Minibinder design against a Woesebacteria RnlA/LsoA toxin domain

This site mixes exposed aromatic and aliphatic side chains with acidic and basic ones, spread over helices and loops. A binder has to cover the nonpolar surface without stranding the charges beside it. The target is the bacterial toxin RNase RnlA/LsoA DBD domain-containing protein from Candidatus Woesebacteria, possibly just one domain of it. All structures here are computed, so every effect on binding is a prediction and not a measurement.

Target sequence: MAIHLGRKPWWNYLGDDLKEHLRLSSYLADKSTEWSKTFHDYSFIVFPAAKAYEGFLKKLFFDMGFITREEYFGKHFRIGKALNPDLEEKYREDGWVFAKMQEYCGRDLPERLWETWKKSRNRLFHWFPDEQNKVSHPEAVERLLMIVVAIDEVFGACKLDLKKRVQKNH

Starting 72-residue minibinder: MARLSDKDEEYLMKALKILLDALRKGELNDPEARQKLKRKMKPVSKGNPKVQKIVQLALDAIMDFIDDAADD

Folding the sequences together gives this model.
Amino acid sequence: MAIHLGRKPWWNYLGDDLKEHLRLSSYLADKSTEWSKTFHDYSFIVFPAAKAYEGFLKKLFFDMGFITREEYFGKHFRIGKALNPDLEEKYREDGWVFAKMQEYCGRDLPERLWETWKKSRNRLFHWFPDEQNKVSHPEAVERLLMIVVAIDEVFGACKLDLKKRVQKNH
Amino acid sequence: MARLSDKDEEYLMKALKILLDALRKGELNDPEARQKLKRKMKPVSKGNPKVQKIVQLALDAIMDFIDDAADD
């Protein structure tokens, strides 16, 4: 499977680190098609893609002015809270971005970004003793593609002034 | 991504298998376990700079997810 990442209109929005992670995920997805004799768990495809998605979302929220420089560069900001539509109202601090995203991206896109966040991380970091935390090759590829589509949708649907968003969040 | 030879691909597959086995055994949950894994991985990637880079990117991504899950 060849995802033409370099031809995406958003490709140069990603920093080099995020680009490398998406390239790695795509490379492993293609190379691993014949690895079924060795692997029954293809989580190694998903981890770099999900890391790139997390980095993309943080960068997006920072560039849109939704999170501060301290939140962006710090270690305590959590996508799992910030984008969660079901977060209890008492915990919805200034870093809760779901409603802000709806204002700029339309009502439905933030829901799909949240679903992609949950699904791409499903069974990667939940260690249940009586469940096998294995991701099949088709599932791993689906998660990679969901992430790529989610980024496509942001650039297709959101009111982004990213060409002007240089050094405004000092 | 840099093109890998068939030999380098075999080294990559071995390294990924070691990483996944360590992940599923919980051997990435603390700093001592991570150092043990790094020592185990060193012979597999020695002399293979392309494999070393790929393995390091994958390991970094996995460790970041584990650290995030521990904070939840």

The binder meets the target mainly through helices 1 and 3. Each design adds mutations to the parent sequence, meaning the best binder so far, and is compared with it.

1. With p.Leu23Tyr + p.Ala69His, the binder likely ranks alongside the parent sequence. In helix 1, Tyr23 keeps the leucine's contact with target Phe47 and also reaches Leu124, hydrogen bonding to its backbone. In helix 3, His69 rests on target Phe125 as the alanine does. However, binder Leu20 comes away from target Phe39 and Phe44, so gains and losses may cancel. Neither mutation is kept.

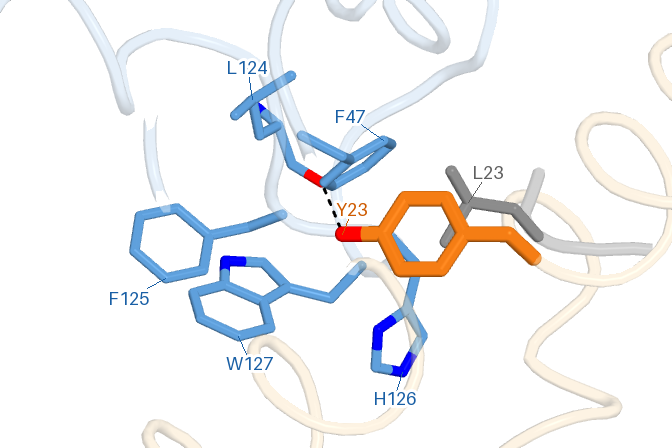
Close-up of p.Leu23Tyr with target Phe47, Leu124 and Phe125, showing the old side chain in gray, the new one in orange and target residues in blue. Only one of the repeated predictions is pictured each time, with dashes for its possible hydrogen bonds; the text follows the consensus of the predictions, so the two can differ.

2. With p.Leu20Ile + p.Phe65Leu installed, the binder is expected to prove superior to the parent sequence. Ile20 in helix 1 stays on target Phe44 and exchanges Phe39 for Asp41 and Ser43. Leu65 in helix 3 keeps target Phe47 and Ala50, leaves Lys51 and Arg121, and picks up Phe125. The smaller side chain may fit the nonpolar patch better than a ring that extends toward charged residues, though either mutation could supply the gain. Both enter the parent sequence.

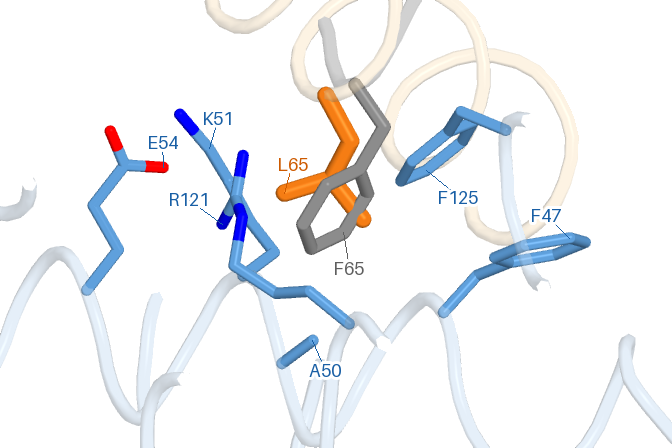
Close-up of p.Phe65Leu with target Phe47, Ala50, Lys51, Arg121 and Phe125.

3. Predicted binding by the p.Leu12Ile + p.Leu16Lys variant trails that of the parent sequence by a wide margin. In the parent's helix 1, Leu12 touches target Trp35, and Leu16 nestles among Trp35, Phe39 and Phe44. The variant cannot be placed reliably on the target, so its contacts are unknown. Burying a lysine charge among aromatic rings is a plausible cause, but Ile12 may contribute. Both mutations are dropped.

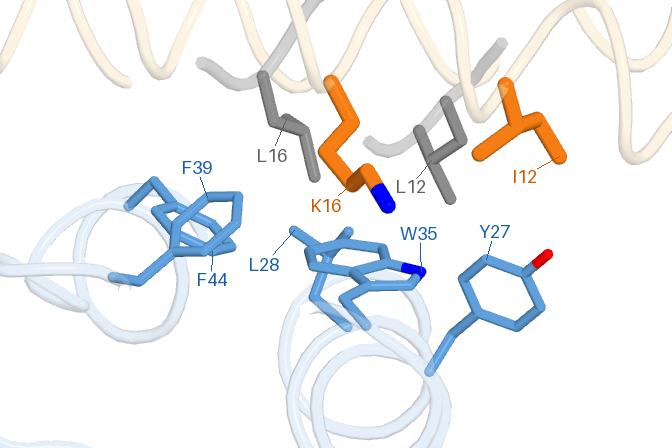
Close-up of p.Leu12Ile + p.Leu16Lys with target Trp35, Phe39 and Phe44.

4. Here p.Glu9Tyr + p.Ile62Leu is examined. Predicted binding is diminished by the pair. Glu9 in helix 1 forms a salt bridge with target Lys31 and a hydrogen bond to Trp35. Tyr9 lies against both and hydrogen bonds to Lys31, but loses the charge pairing and the bond to Trp35. Leu62 in helix 3 keeps target Phe47 and adds Phe125. The missing carboxylate seems the likelier cost, although it is not tested alone. The parent sequence stands.

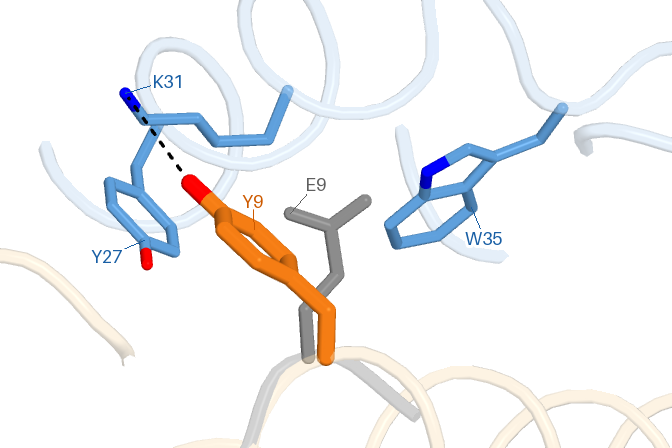
Close-up of p.Glu9Tyr with target Tyr27, Lys31 and Trp35.

5. Per the model, p.Glu9Lys + p.Arg24His probably lowers affinity for the target sharply. Lys9 puts a positive charge where glutamate pairs with target Lys31, and finds no stable partner. Arg24 in helix 1 forms a salt bridge with target Asp41 and hydrogen bonds to Ser43 and to the backbone of Arg123, Leu124 and Asn133. The shorter, mostly neutral His24 manages only a hydrogen bond to Asp41. Losing polar anchors at both positions may explain the size of the drop. Neither mutation is retained.

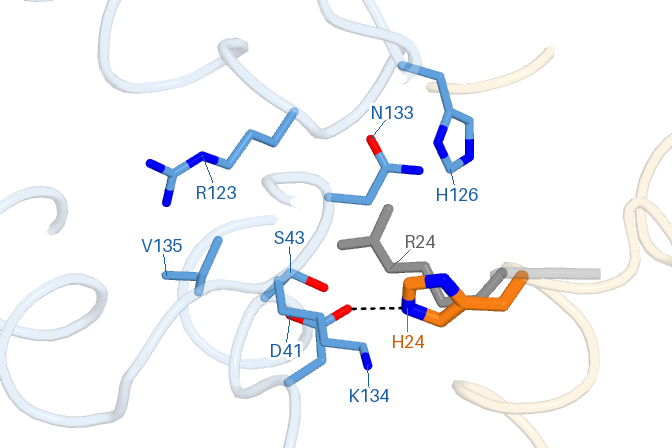
Close-up of p.Arg24His with target Asp41, Ser43, Arg123 and Asn133.

6. With p.Leu16Phe + p.Ile66Leu, the binder likely ranks below the parent sequence. Phe16 keeps target Trp35, Phe39 and Phe44 and adds Leu28, while Leu66 in helix 3 stays on Phe125. Elsewhere, binder Asp68 gains a salt bridge with target Arg78, but binder Ile20 leaves Ser43 and binder Glu9 nears the like charge of target Glu34. The larger ring may nudge helix 1 out of place, though the contacts give no clear explanation. The pair is discarded.

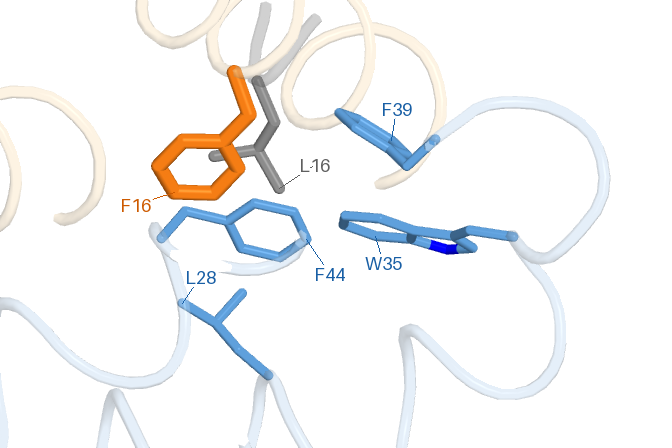
Close-up of p.Leu16Phe with target Leu28, Trp35, Phe39 and Phe44.

7. With p.Lys17Arg + p.Arg24Met installed, the binder is expected to prove inferior to the parent sequence. Lys17 in helix 1 lies against target Phe39, whereas Arg17 only grazes it and Lys37. Met24 settles against target His40 and Lys134, with none of arginine's salt bridge or hydrogen bonds. Binder Glu9 also loses target Trp35. Methionine is long but uncharged, which suggests that reach alone is not enough at position 24. The parent sequence is unchanged.

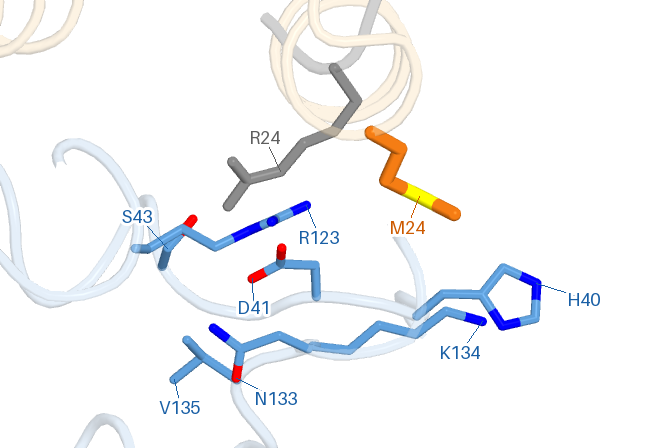
Close-up of p.Arg24Met with target His40, Asp41, Ser43 and Lys134.

8. Predicted binding by the p.Lys17Tyr + p.Ile20Phe variant falls far behind that of the parent sequence. The mutations replace the lysine on target Phe39 and the isoleucine against Asp41, Ser43 and Phe44. No dependable binding arrangement emerges. Rings on successive turns of helix 1 may be too bulky for this surface, but their effects cannot be separated. Neither is carried forward.

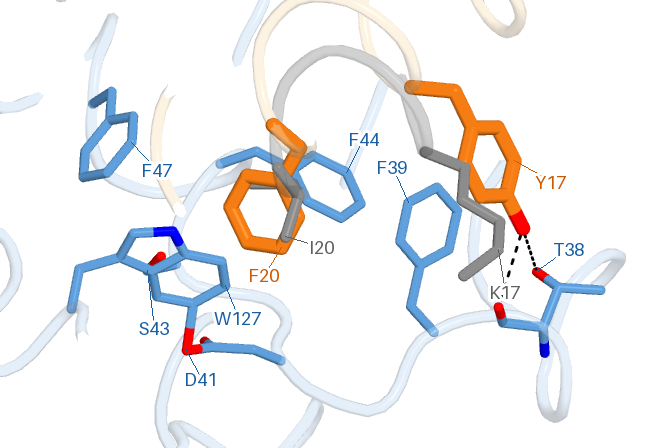
Close-up of p.Lys17Tyr + p.Ile20Phe with target Phe39, Asp41, Ser43 and Phe44.

9. Here p.Met13Trp + p.Ile20Tyr is examined. Predicted binding is greatly diminished by the pair. In the parent's helix 1, the flexible Met13 fits against target Trp35, Thr38 and Phe39, and Ile20 against Asp41, Ser43 and Phe44. The variant's position on the target is again uncertain. A ring at position 20 is common to this design and the previous one, hinting at limited room there, although the rigid Trp13 could also interfere. Both mutations are set aside.

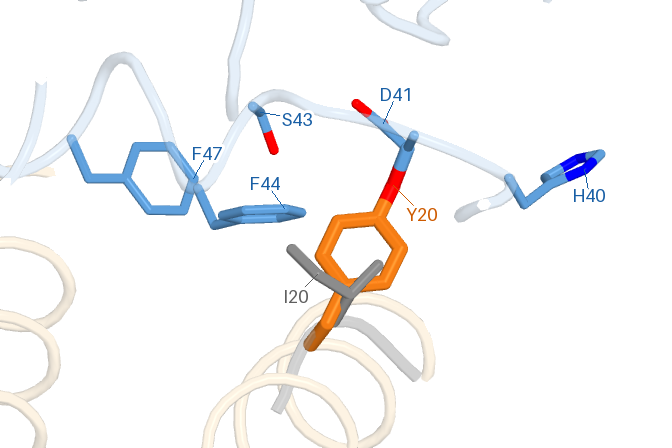
Close-up of p.Ile20Tyr with target Asp41, Ser43, Phe44 and Phe47.

10. Per the model, p.Arg24Ser + p.Ile62Trp probably lowers affinity for the target. Ser24 loses the whole polar network of the arginine and merely brushes target Arg123 and Glu131. Trp62 keeps target Phe47 and adds Phe44, but binder Ala61 loses Phe47 and binder Leu65 loses Phe125, so the large ring may displace its neighbors. As with histidine and methionine, the result suggests that arginine's charge and hydrogen bonds are hard to replace. The parent sequence stays.

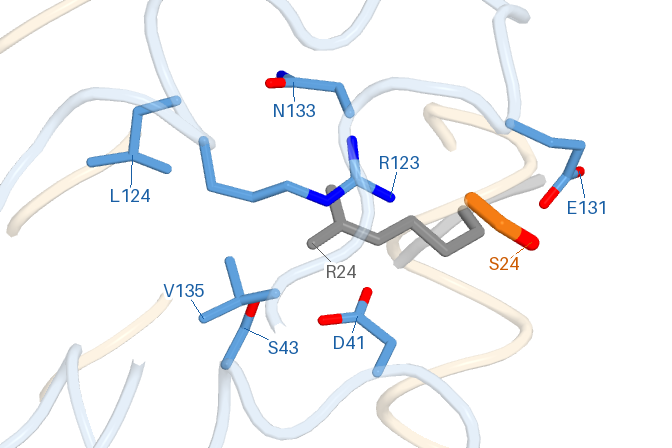
Close-up of p.Arg24Ser with target Asp41, Ser43, Arg123 and Glu131.

11. With p.Ala2Pro + p.Asp71Ala, the binder likely ranks above the parent sequence. In the N-terminal loop, Ala2 scarcely meets target Tyr27, while Pro2 hydrogen bonds to it through the backbone. At the end of helix 3, Ala71 trades aspartate's salt bridge with target Arg78 for a backbone hydrogen bond. Proline may steady the loop, and an exposed salt bridge may be worth little, but the contacts do not establish which mutation helps. Both join the parent sequence.

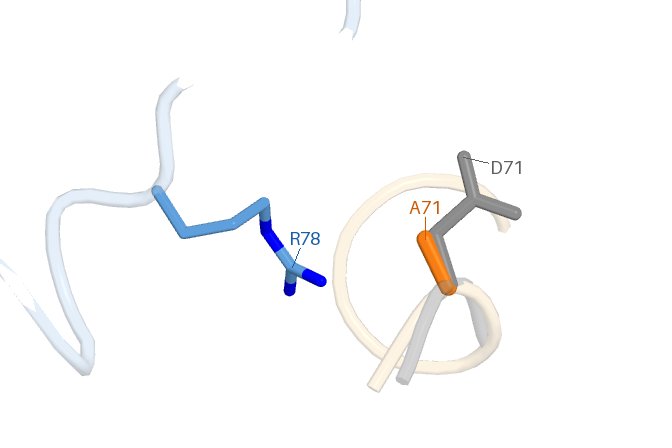
Close-up of p.Asp71Ala with target Arg78.

12. With p.Leu19Ile + p.Ile54Leu installed, the binder is expected to prove superior to the parent sequence. Position 19 in helix 1 only skims target Phe47 before and after. Leu54 in helix 3 keeps target Leu24 but leaves Tyr27. Binder Glu9 shifts from target Trp35 to hydrogen bond with Tyr27 and lie against it and Lys31, and binder Leu12 also leaves Trp35. Since both swaps change shape without changing size, the gain may come from a subtle reseating of the helices. Both are kept.

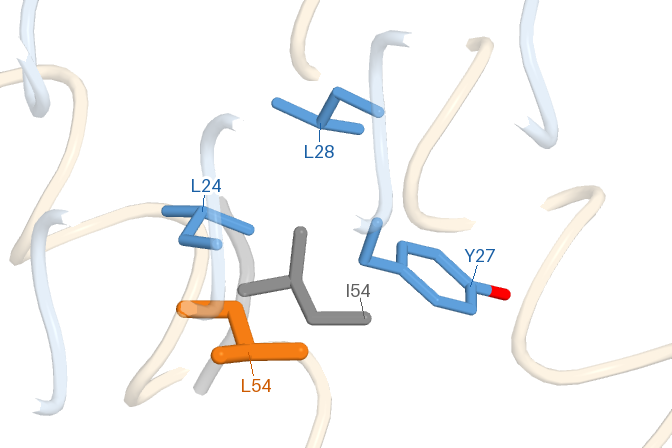
Close-up of p.Ile54Leu with target Leu24, Tyr27 and Leu28.

13. Predicted binding by the p.Ala58Val + p.Ile62Leu variant resembles that of the parent sequence. In helix 3, Val58 presses against target Leu24, which alanine hardly reaches, and Leu62 keeps the isoleucine's contacts with Phe47 and Phe125. Helix 1 loses some packing against target Tyr27, Leu28 and Ser43, perhaps offsetting the gain. Leucine appears tolerable at position 62, which adds to the suspicion of Tyr9 in design 4. Neither mutation is adopted.

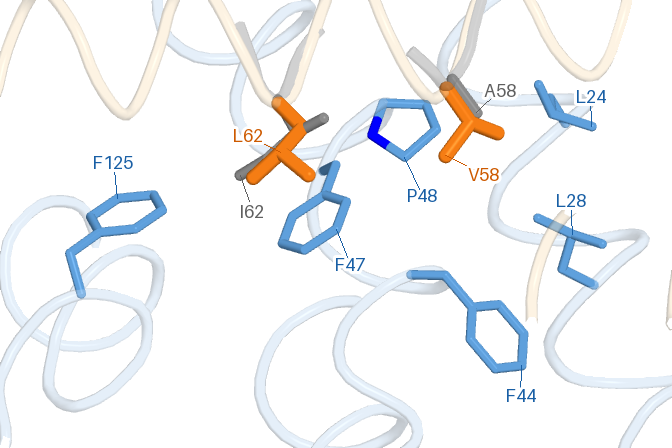
Close-up of p.Ala58Val + p.Ile62Leu with target Leu24, Phe47 and Phe125.

14. Here p.Leu12Tyr + p.Leu54Phe is examined. Predicted binding is strongly diminished by the pair. Leu12 sits just at the edge of target Tyr27 and Leu28, whereas Tyr12 pushes against Leu24 and Leu28. Phe54 takes up target Tyr27 in place of Leu24, and binder Leu4 and Glu9 both lose their packing against Tyr27. The new rings probably crowd the same patch and displace its existing partners. Both mutations are dropped.

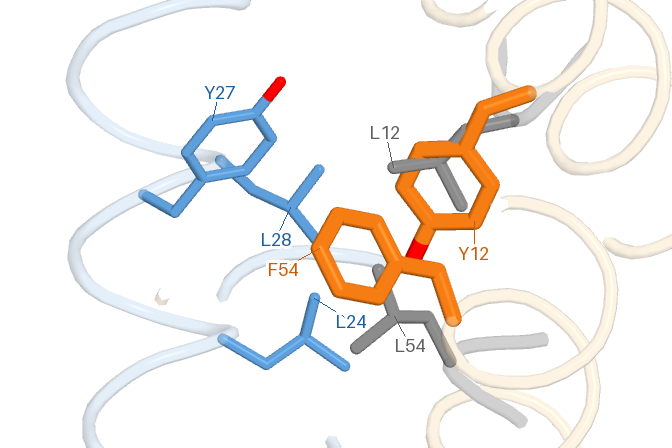
Close-up of p.Leu12Tyr + p.Leu54Phe with target Leu24, Tyr27 and Leu28.

15. Per the model, p.Ile62Phe + p.Ile66Val probably lowers affinity for the target. Phe62 still meets target Phe47 and Phe125, and Val66 still meets Phe125, so the local contacts do not explain the result. Farther away, binder Leu57 leaves target Leu24, binder Glu9 loses packing against Tyr27, and binder Asp68 loses its salt bridge with Arg78. As with tryptophan, a ring at position 62 may shift helix 3. The pair is not kept.

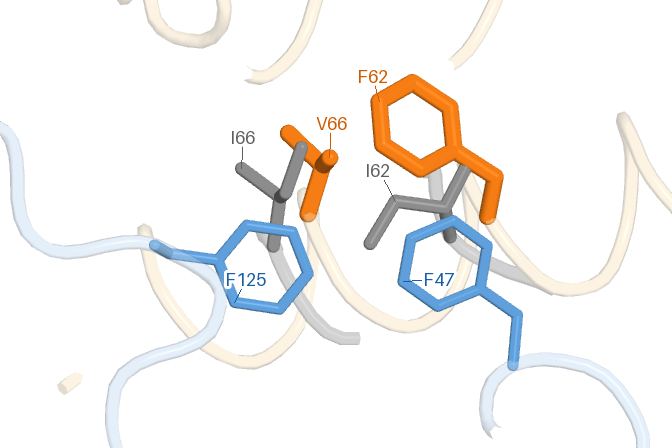
Close-up of p.Ile62Phe + p.Ile66Val with target Phe47 and Phe125.

The best binder overall is design 12, carrying p.Ala2Pro + p.Leu19Ile + p.Leu20Ile + p.Ile54Leu + p.Phe65Leu + p.Asp71Ala. It is predicted to bind far better than the starting design, with a confidently modeled interface.

Final sequence: MPRLSDKDEEYLMKALKIIIDALRKGELNDPEARQKLKRKMKPVSKGNPKVQKLVQLALDAIMDLIDDAAAD

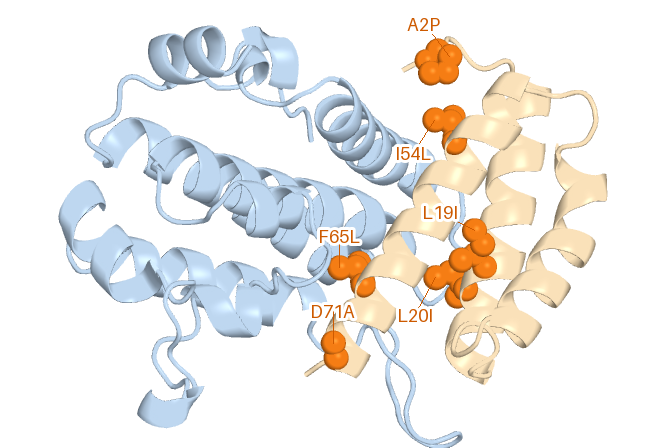
The whole final complex, with the target in pale blue, the binder in pale orange and side chains that differ from the start as orange spheres.

Because the mutations come in pairs, preferences at single positions are inferences. The predictions favor aliphatic side chains against this target's aromatic ones. Binder Met13, Leu16 and Ile20 cover the Trp35, Phe39 and Phe44 patch, and binder Ile62, Leu65 and Ile66 cover Phe47 and Phe125. Binder Leu54 and Leu57 rest on target Leu24, while the N-terminal loop meets Tyr27.

Among polar residues, the predictions favor arginine at binder position 24, for target Asp41, Ser43 and the nearby loop backbone, and glutamate at position 9, for target Lys31 and Tyr27. Binder Lys53, Asp64 and Asp68 also pair with opposite charges but are untested, whereas the acid at position 71 appears dispensable.

The predictions argue against replacing Arg24 or Glu9, putting a charge at position 16, or adding rings at positions 12, 13, 16, 17, 20, 54 and 62. They favor a close fit from medium-sized side chains over extra contacts gained through bulk.